Scientist: How does a nanobody hold on to a surface that mixes acidic side chains with basic, aromatic and proline residues? Charged groups give up water reluctantly, so covering them has a price. The target is a bacterial CRM domain-containing protein.

Target sequence: MSTVLKGYQRDYLTRNAHQLQPIVMVGRNGLSPEVIKAVDDALEQHELIKVKFQDFKDEKKDLAFQITQKIEATLVRIIGNIAIFYRYQPDPKERVLHLPK

Starting nanobody: QVQLQESGGGLVQPGGSLRLSCAASGFTPSIGGLSWVRQAPGEGREWVSSIRGSNSRTYYADSVKGRFTIARDNVKNTLYLLMDSLKSDDTAVYYCARGPAPGLGVYSWGQGTQVTVSS

The two are predicted to dock like this:
Amino acid sequence: MSTVLKGYQRDYLTRNAHQLQPIVMVGRNGLSPEVIKAVDDALEQHELIKVKFQDFKDEKKDLAFQITQKIEATLVRIIGNIAIFYRYQPDPKERVLHLPK
Amino acid sequence: QVQLQESGGGLVQPGGSLRLSCAASGFTPSIGGLSWVRQAPGEGREWVSSIRGSNSRTYYADSVKGRFTIARDNVKNTLYLLMDSLKSDDTAVYYCARGPAPGLGVYSWGQGTQVTVSS
């Protein structure tokens, strides 16, 4: 399910995420409904976001996968304790990121 | 394994209405986004409308805003396009498409259904 992106597309998204700051934090309460809603809302506004795991660092891969199962989100990469998520904007007038083909 | 079957097209006069259906099988619609895309004679495919799998948020091309409504029935696993105030420019083959990102390659297309709007 999460293998839609080709390698060069993952690299493009990772480069574009370099300057971003995490806007959702996953703390000791894990993937609460509030955290899931925050990720969903952030992806609707920002096509590309960073989520930081402040707790559950050994479980970050499992939590990132759970996010992709609960909402429409593509996991781009995990770097350290930060997961990069992408959501395609279907309206070309609103779209900011243009993945290489 | 994923199958999309469009239906509901036909011949209609300007100002008329149609409802297109897309029966989906082989996947859970809540995981991925669904779209309507159309192709007029001699032209490329044009995105029409999309609906998010996760939150059901809807998106429309400017050319159809206010006239078309996309909807999904998760119980029946069916995507709809309600088309009102049809114009001759809406004449096209309408395709149902599955995929989180059209630019990333749509995973599945339906066979298409012809909509013809003629006076």

Colleague: All structures and binding effects here are computed rather than measured. Numbering runs sequentially along each chain, not by an antibody scheme. Each nanobody mutant is compared with the parent sequence, meaning the best design so far.

Scientist: Which is predicted to bind more tightly, p.Gly103Lys + p.Leu104Ile or the parent sequence?

Colleague: The parent sequence. In its CDR3, Gly103 grazes target Tyr88 and Lys101, while Leu104 brushes target Val4, Gln9 and Leu99. The mutant cannot be placed reliably, so contacts don't explain the loss.

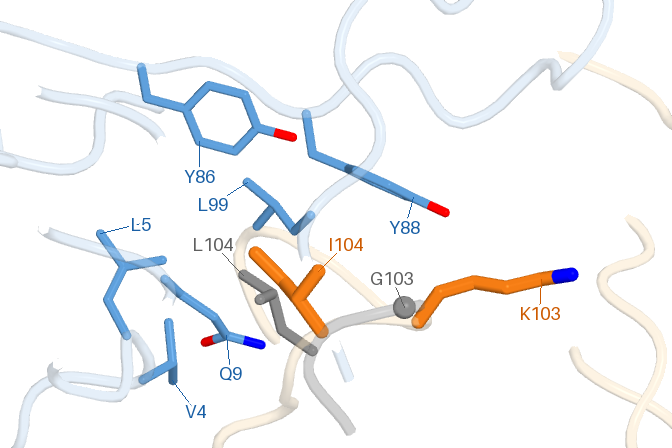
Binder p.Gly103Lys + p.Leu104Ile near target Gln9, Tyr88 and Leu99, with old side chains gray, new ones orange and target residues blue. Dashes in these pictures mark polar contacts in a single prediction; the description keeps to bonds found in a majority of the models.

Scientist: By your best estimate, does p.Arg52Met + p.Pro100Trp strengthen, weaken or preserve binding?

Colleague: Weakens it, by this estimate. Arg52 in CDR2 forms salt bridges with target Glu44 and Glu72 and a hydrogen bond to the target's Tyr88 backbone. Pro100 in CDR3 only skims the surface. Methionine cannot pair with acids, a plausible cost, but the mutant's pose is uncertain and either change could be responsible.

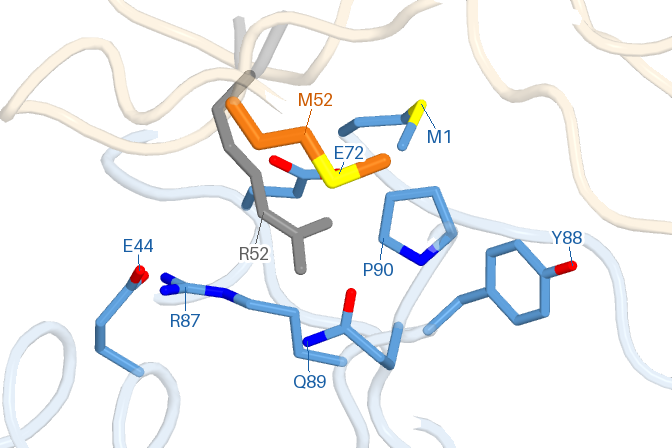
Binder p.Arg52Met with target Glu44, Glu72, Arg87 and Tyr88.

Scientist: Is p.Arg52Asp + p.Tyr59His an upgrade or a downgrade?

Colleague: A large predicted downgrade. Tyr59 in CDR2 hydrogen-bonds to target Glu44 and rests against target Pro90. Histidine may fall short of them, and aspartate may repel the acids that Arg52 attracts. Both ideas are inferences, since no dependable pose emerges.

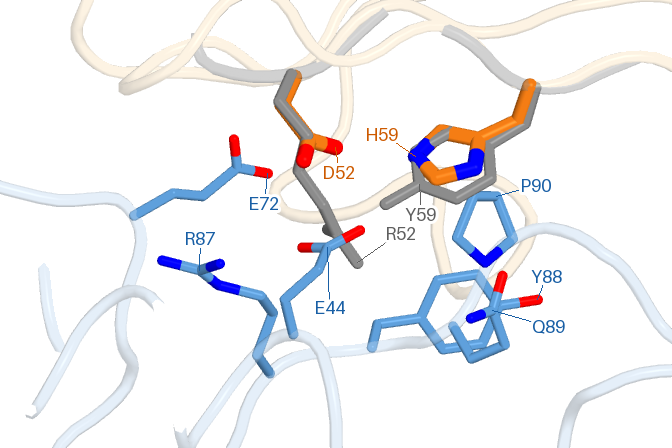
Binder p.Arg52Asp + p.Tyr59His, laid onto the earlier pose, with target Glu44, Glu72 and Pro90.

Scientist: Any binding penalty from p.Gly33Tyr + p.Arg98Leu?

Colleague: None; the prediction is a large bonus, and both changes carry forward. In CDR1, Tyr33 packs against target Glu72, which glycine hardly reaches. In CDR3, Leu98 gives up arginine's faint touch on target Met1. Binder Gly32 and Ser54 gain hydrogen bonds to Glu72, and binder Arg52 trades its contacts with target Arg87 and Tyr88 for a salt bridge to target Asp40. The ring may fill a gap, though this pair doesn't isolate it.

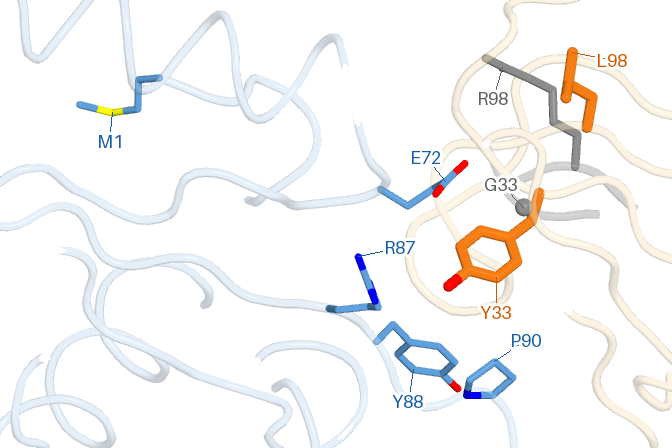
Binder p.Gly33Tyr + p.Arg98Leu with target Met1, Glu72 and Tyr88.

Scientist: Is p.Gly105Glu + p.Tyr107Glu a stronger binder?

Colleague: Yes, stronger as modelled, and it becomes the parent sequence. Neither old CDR3 residue holds a steady contact. Now Glu105 brushes target Thr3 and Val4, while Glu107 joins binder Leu98 and Pro100 against target Met1. Binder Tyr33 leaves target Glu72 and hydrogen-bonds to the target's Tyr88 backbone. Engaging the target's N-terminus may help, but neither glutamate can be credited alone.

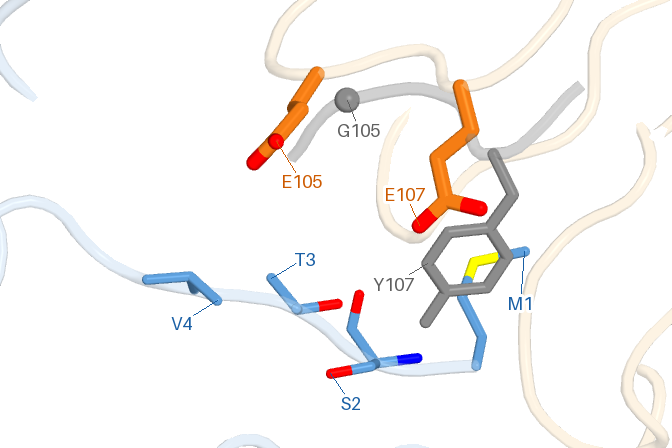
Binder p.Gly105Glu + p.Tyr107Glu with target Met1, Ser2, Thr3 and Val4.

Scientist: Does p.Pro29Met + p.Ser54His make the binder stickier?

Colleague: No, it is predicted to be far less sticky. In CDR1, Met29 loses proline's contact with target Met1. In CDR2, Ser54 hydrogen-bonds to target Glu72 through both backbone and side chain; His54 instead bonds to that residue's backbone and to target Asp40. Binder Ile31 and Gly32 lose their hold on Glu72, so the new contacts may come at CDR1's expense.

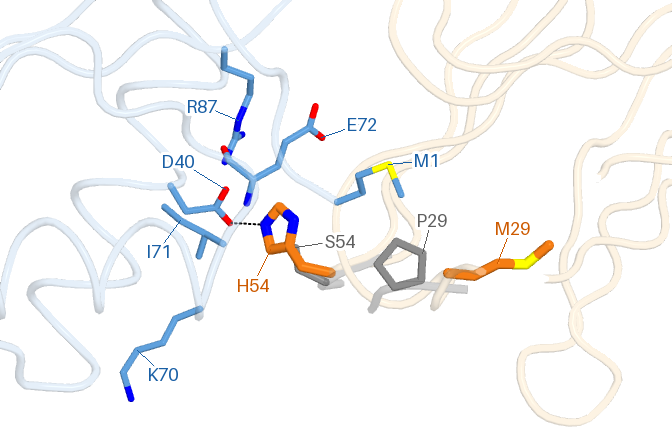
Binder p.Pro29Met + p.Ser54His with target Met1, Asp40, Ile71 and Glu72.

Scientist: Compare p.Arg52Met alone with the parent sequence: which binds more tightly?

Colleague: The parent sequence, by prediction. Its Arg52 bridges target Asp40, Glu44 and Glu72, whereas Met52 merely lies against target Glu72 and Arg87. Binder Arg57 picks up salt bridges to target Asp40 and Asp41, but CDR1 loses contacts. Nonpolar packing seems a poor substitute for charge here.

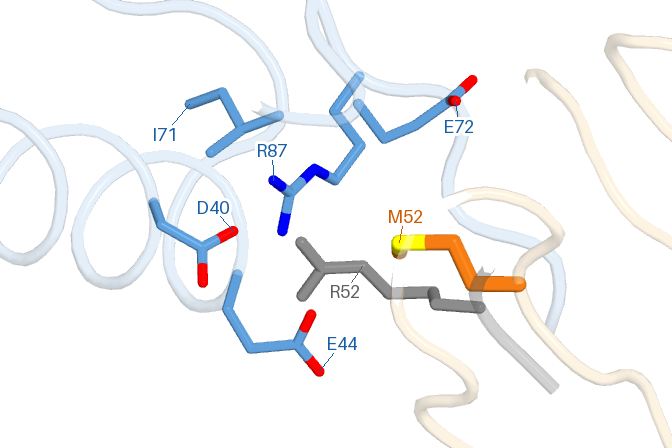
Binder p.Arg52Met with target Asp40, Glu44, Glu72 and Arg87.

Scientist: Would you estimate that p.Tyr33Pro + p.Ser50Tyr strengthens, weakens or preserves binding?

Colleague: Weakens it, as computed. Binder Tyr33 bonds to the target's Tyr88 backbone and leans on its Pro90; Pro33 meets target Glu72 instead. In CDR2, Tyr50 covers Tyr88 and Pro90, where serine only grazes Pro90. Yet the pose shifts, and binder Pro29 and Ile31 lose contacts. A ring supplied from another position apparently doesn't compensate.

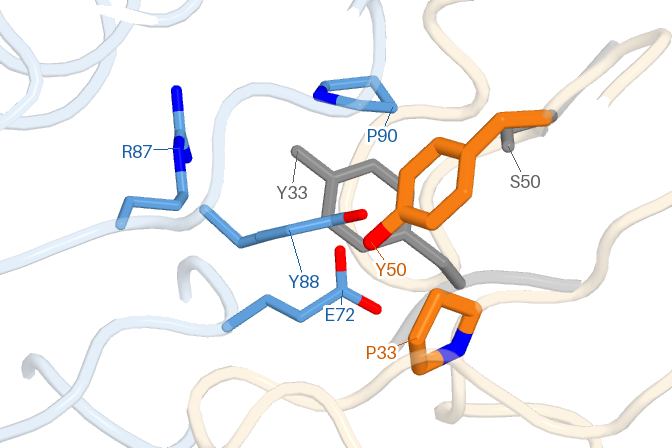
Binder p.Tyr33Pro + p.Ser50Tyr with target Glu72, Tyr88 and Pro90.

Scientist: For binding, is p.Arg52Thr an upgrade or a downgrade?

Colleague: A large downgrade in the prediction. Threonine still touches target Glu72, but this position's salt bridges vanish and the binder shifts. Binder Arg57 reaches target Asp40 while approaching the like charge of target Arg87. Threonine lacks both arginine's charge and methionine's reach, which may explain the heavier loss.

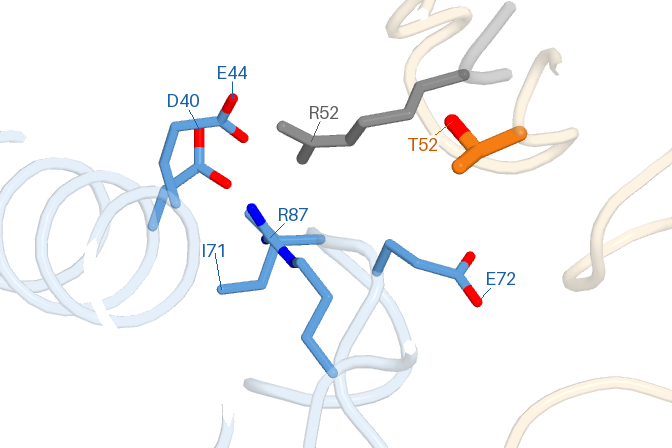
Binder p.Arg52Thr with target Asp40, Glu44 and Glu72.

Scientist: Does p.Tyr59Leu + p.Glu105Lys carry any binding penalty?

Colleague: Yes, a large predicted penalty. Leucine cannot reproduce Tyr59's hydrogen bond to target Glu44, and lysine reverses a charge beside target Thr3 and Val4. With no trustworthy pose for the mutant, the cost can't be divided between them.

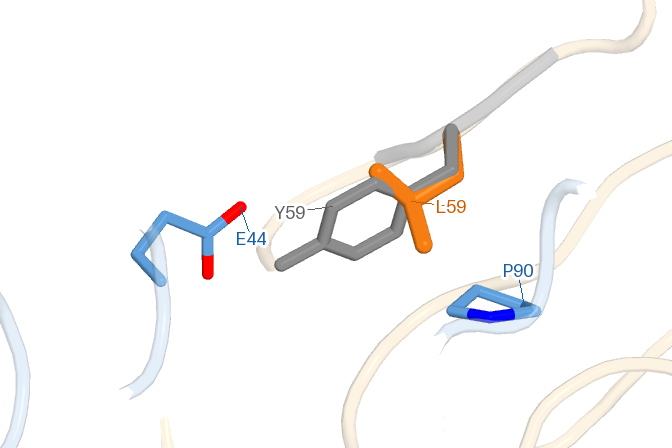
Binder p.Tyr59Leu, laid onto the earlier pose, with target Glu44 and Pro90.

Scientist: Is the p.Leu98Arg mutant a stronger binder?

Colleague: Yes, it is predicted to be stronger, so the original arginine returns to the parent sequence. Leu98 packs against target Met1, whereas Arg98 scarcely meets it, and binder Ile31 and Pro100 lose contacts there too. Those losses don't explain the gain. The result does suggest that Tyr33 drives the benefit of p.Gly33Tyr + p.Arg98Leu, although the background differs.

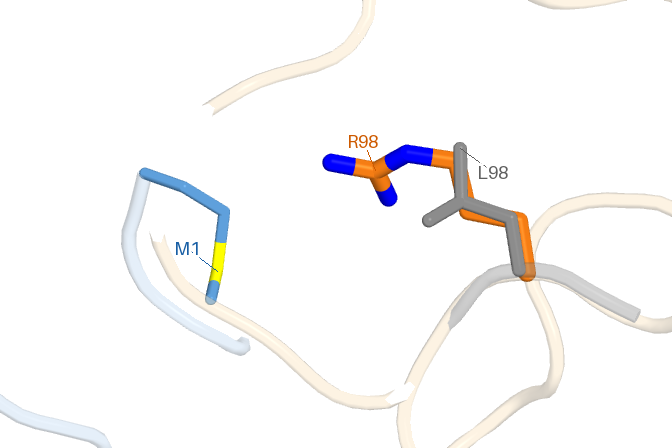
Binder p.Leu98Arg with target Met1.

Scientist: Does p.Arg57Gly + p.Glu105Asp make it stickier?

Colleague: No, less sticky as modelled. Arg57 in CDR2 lies against target Glu44 and forms a salt bridge with it; glycine does neither. At binder position 105, neither acid has a lasting contact in this comparison. The lost bridge is a plausible cause, though it isn't tested alone.

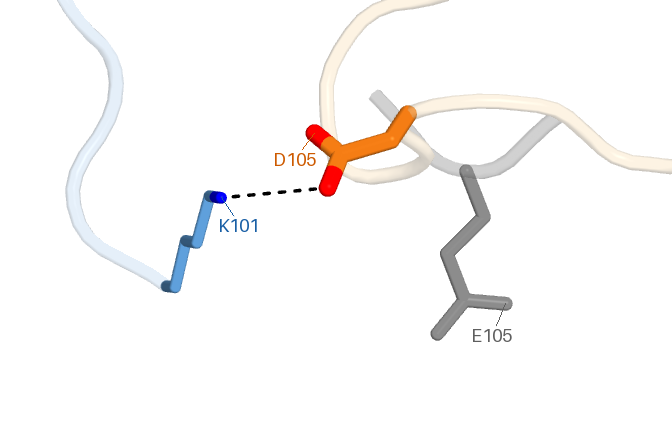
Binder p.Glu105Asp near target Lys101, with the old binder laid onto the new pose.

Scientist: Between p.Tyr33Phe and the parent sequence, which binds more tightly?

Colleague: Neither; the predictions look equivalent, and tyrosine stays. Phenylalanine loses the hydrogen bond to the target's Tyr88 backbone, but keeps target Pro90 and adds packing against target Glu72 and Arg87. Binder Asn55 also loses its bond to target Asp40. The ring seems to matter more than its hydroxyl.

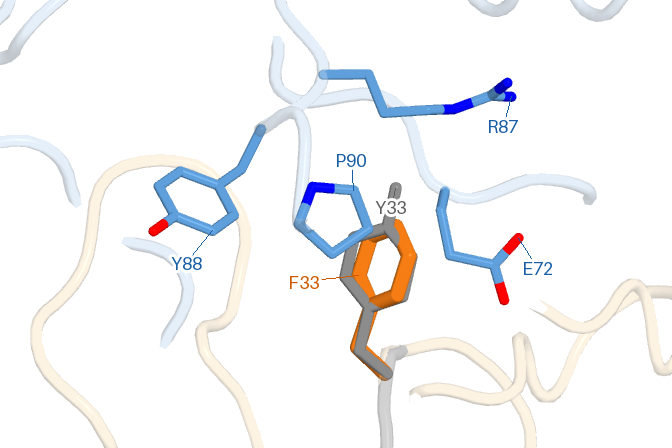
Binder p.Tyr33Phe with target Glu72, Arg87, Tyr88 and Pro90.

Scientist: What is your estimate for p.Tyr33Arg: is binding strengthened, weakened or preserved?

Colleague: Greatly weakened, by this estimate. The ring against target Pro90 is gone, and no reliable pose remains. Arginine might seem suited to target Glu72, but target Arg87 is also nearby, so repulsion could add to the lost packing.

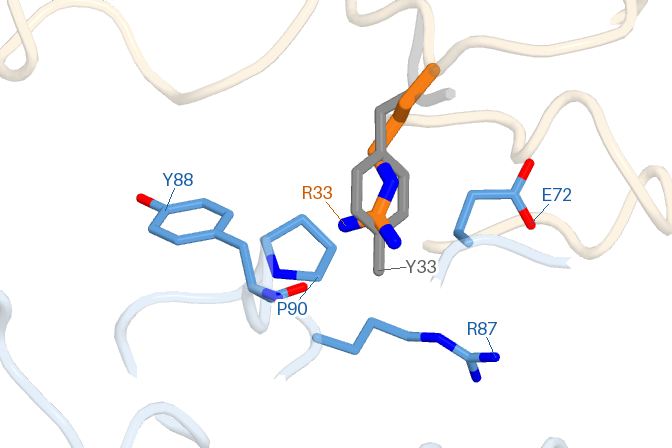
Binder p.Tyr33Arg, laid onto the earlier pose, with target Glu72, Arg87 and Pro90.

Scientist: Is p.Leu104Phe an upgrade or a downgrade?

Colleague: Neither; it is a predicted sideways move, and leucine stays. Leu104 in CDR3 nestles against target Tyr88 and Leu99, while phenylalanine makes no persistent contact. That packing therefore appears dispensable.

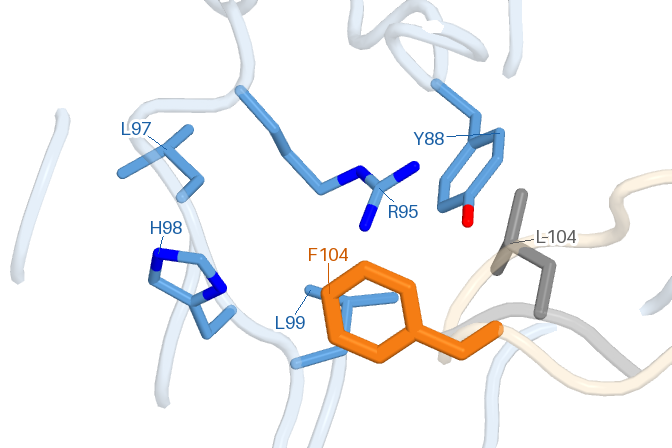
Binder p.Leu104Phe near target Tyr88 and Leu99, with the old binder laid onto the new pose.

Scientist: Any binding penalty from p.Ala101Ser + p.Gly103Thr?

Colleague: Yes, a penalty is predicted. The old CDR3 residues make little or no contact, while Ser101 packs against target Tyr88 and Thr103 hydrogen-bonds to it. However, binder Tyr33 loses its bond to that residue's backbone, and both Tyr33 and binder Ser50 leave target Pro90. The added contacts may displace more useful ones.

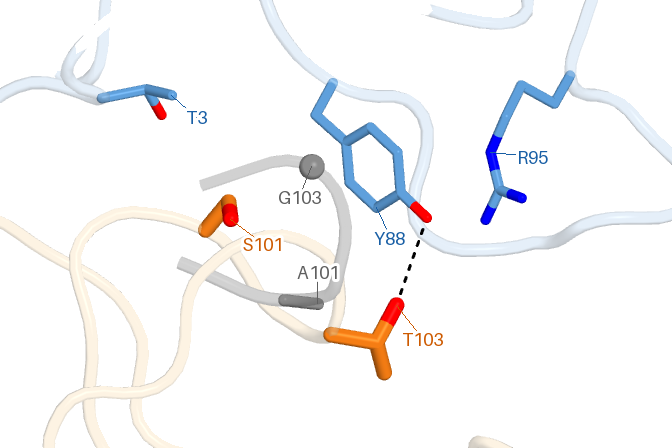
Binder p.Ala101Ser + p.Gly103Thr near target Thr3, Tyr88 and Arg95, with the old binder laid onto the new pose.

Scientist: Is p.Tyr33Glu + p.Arg52Asn a stronger binder?

Colleague: No, it is expected to be far weaker. Glutamate replaces the ring with a negative charge near target Glu72, and asparagine cannot form Arg52's salt bridges. Either could hurt, but the mutant has no convincing placement to show how.

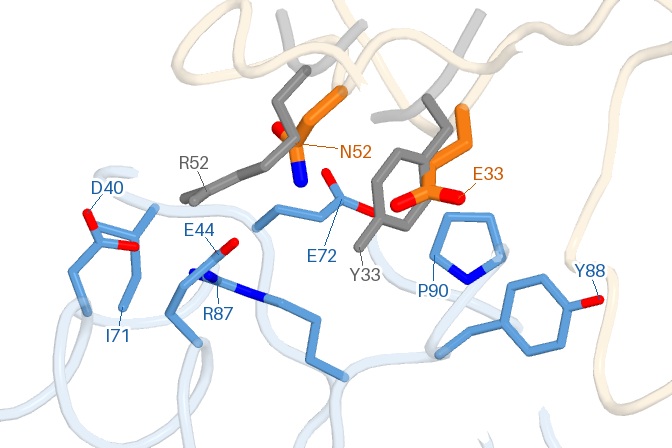
Binder p.Tyr33Glu + p.Arg52Asn with target Asp40, Glu44, Glu72 and Pro90.

Scientist: Which design ranks highest overall?

Colleague: The one carrying p.Gly33Tyr + p.Gly105Glu + p.Tyr107Glu. Its predicted binding is far better than the starting nanobody's, and its interface is modelled with confidence.

Final sequence: QVQLQESGGGLVQPGGSLRLSCAASGFTPSIGYLSWVRQAPGEGREWVSSIRGSNSRTYYADSVKGRFTIARDNVKNTLYLLMDSLKSDDTAVYYCARGPAPGLEVESWGQGTQVTVSS

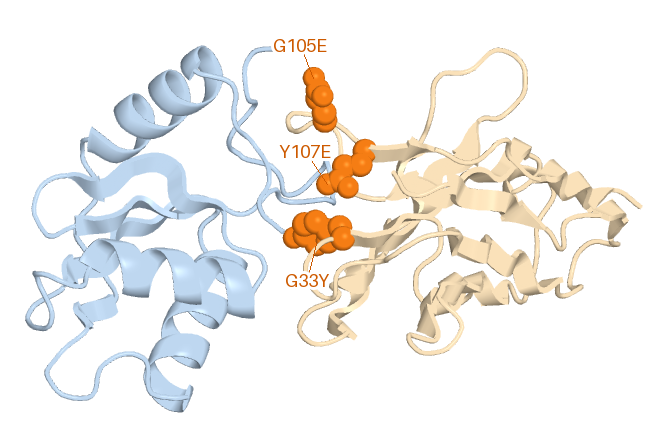
The whole final complex, target pale blue and binder pale orange, with side chains that differ from the start as orange spheres.

Scientist: So what does this target want from a binder?

Colleague: The predictions favor long, positive side chains and hydrogen-bond donors facing target Asp40, Glu44 and Glu72. Binder Arg52 has the clearest support, despite its closeness to target Arg87. Binder Arg57 and Tyr59 hold Glu44, while the small Ser54 and the backbones of Gly32 and Gly53 hold Glu72, though none of these is tested alone.

They also favor an aromatic ring at binder position 33, tyrosine or phenylalanine, against target Pro90. The framework extends this patch, with Trp47 along target Pro90 to Pro92 and Asp62 paired with target Lys93. In CDR3, they prefer arginine to leucine at 98 and favor glutamates at 105 and 107 as a pair, while 104 accepts leucine or phenylalanine.

They argue against neutral or acidic replacements for Arg52, charge at binder position 33, and added bulk that gains local contacts while loosening CDR1's hold on the target.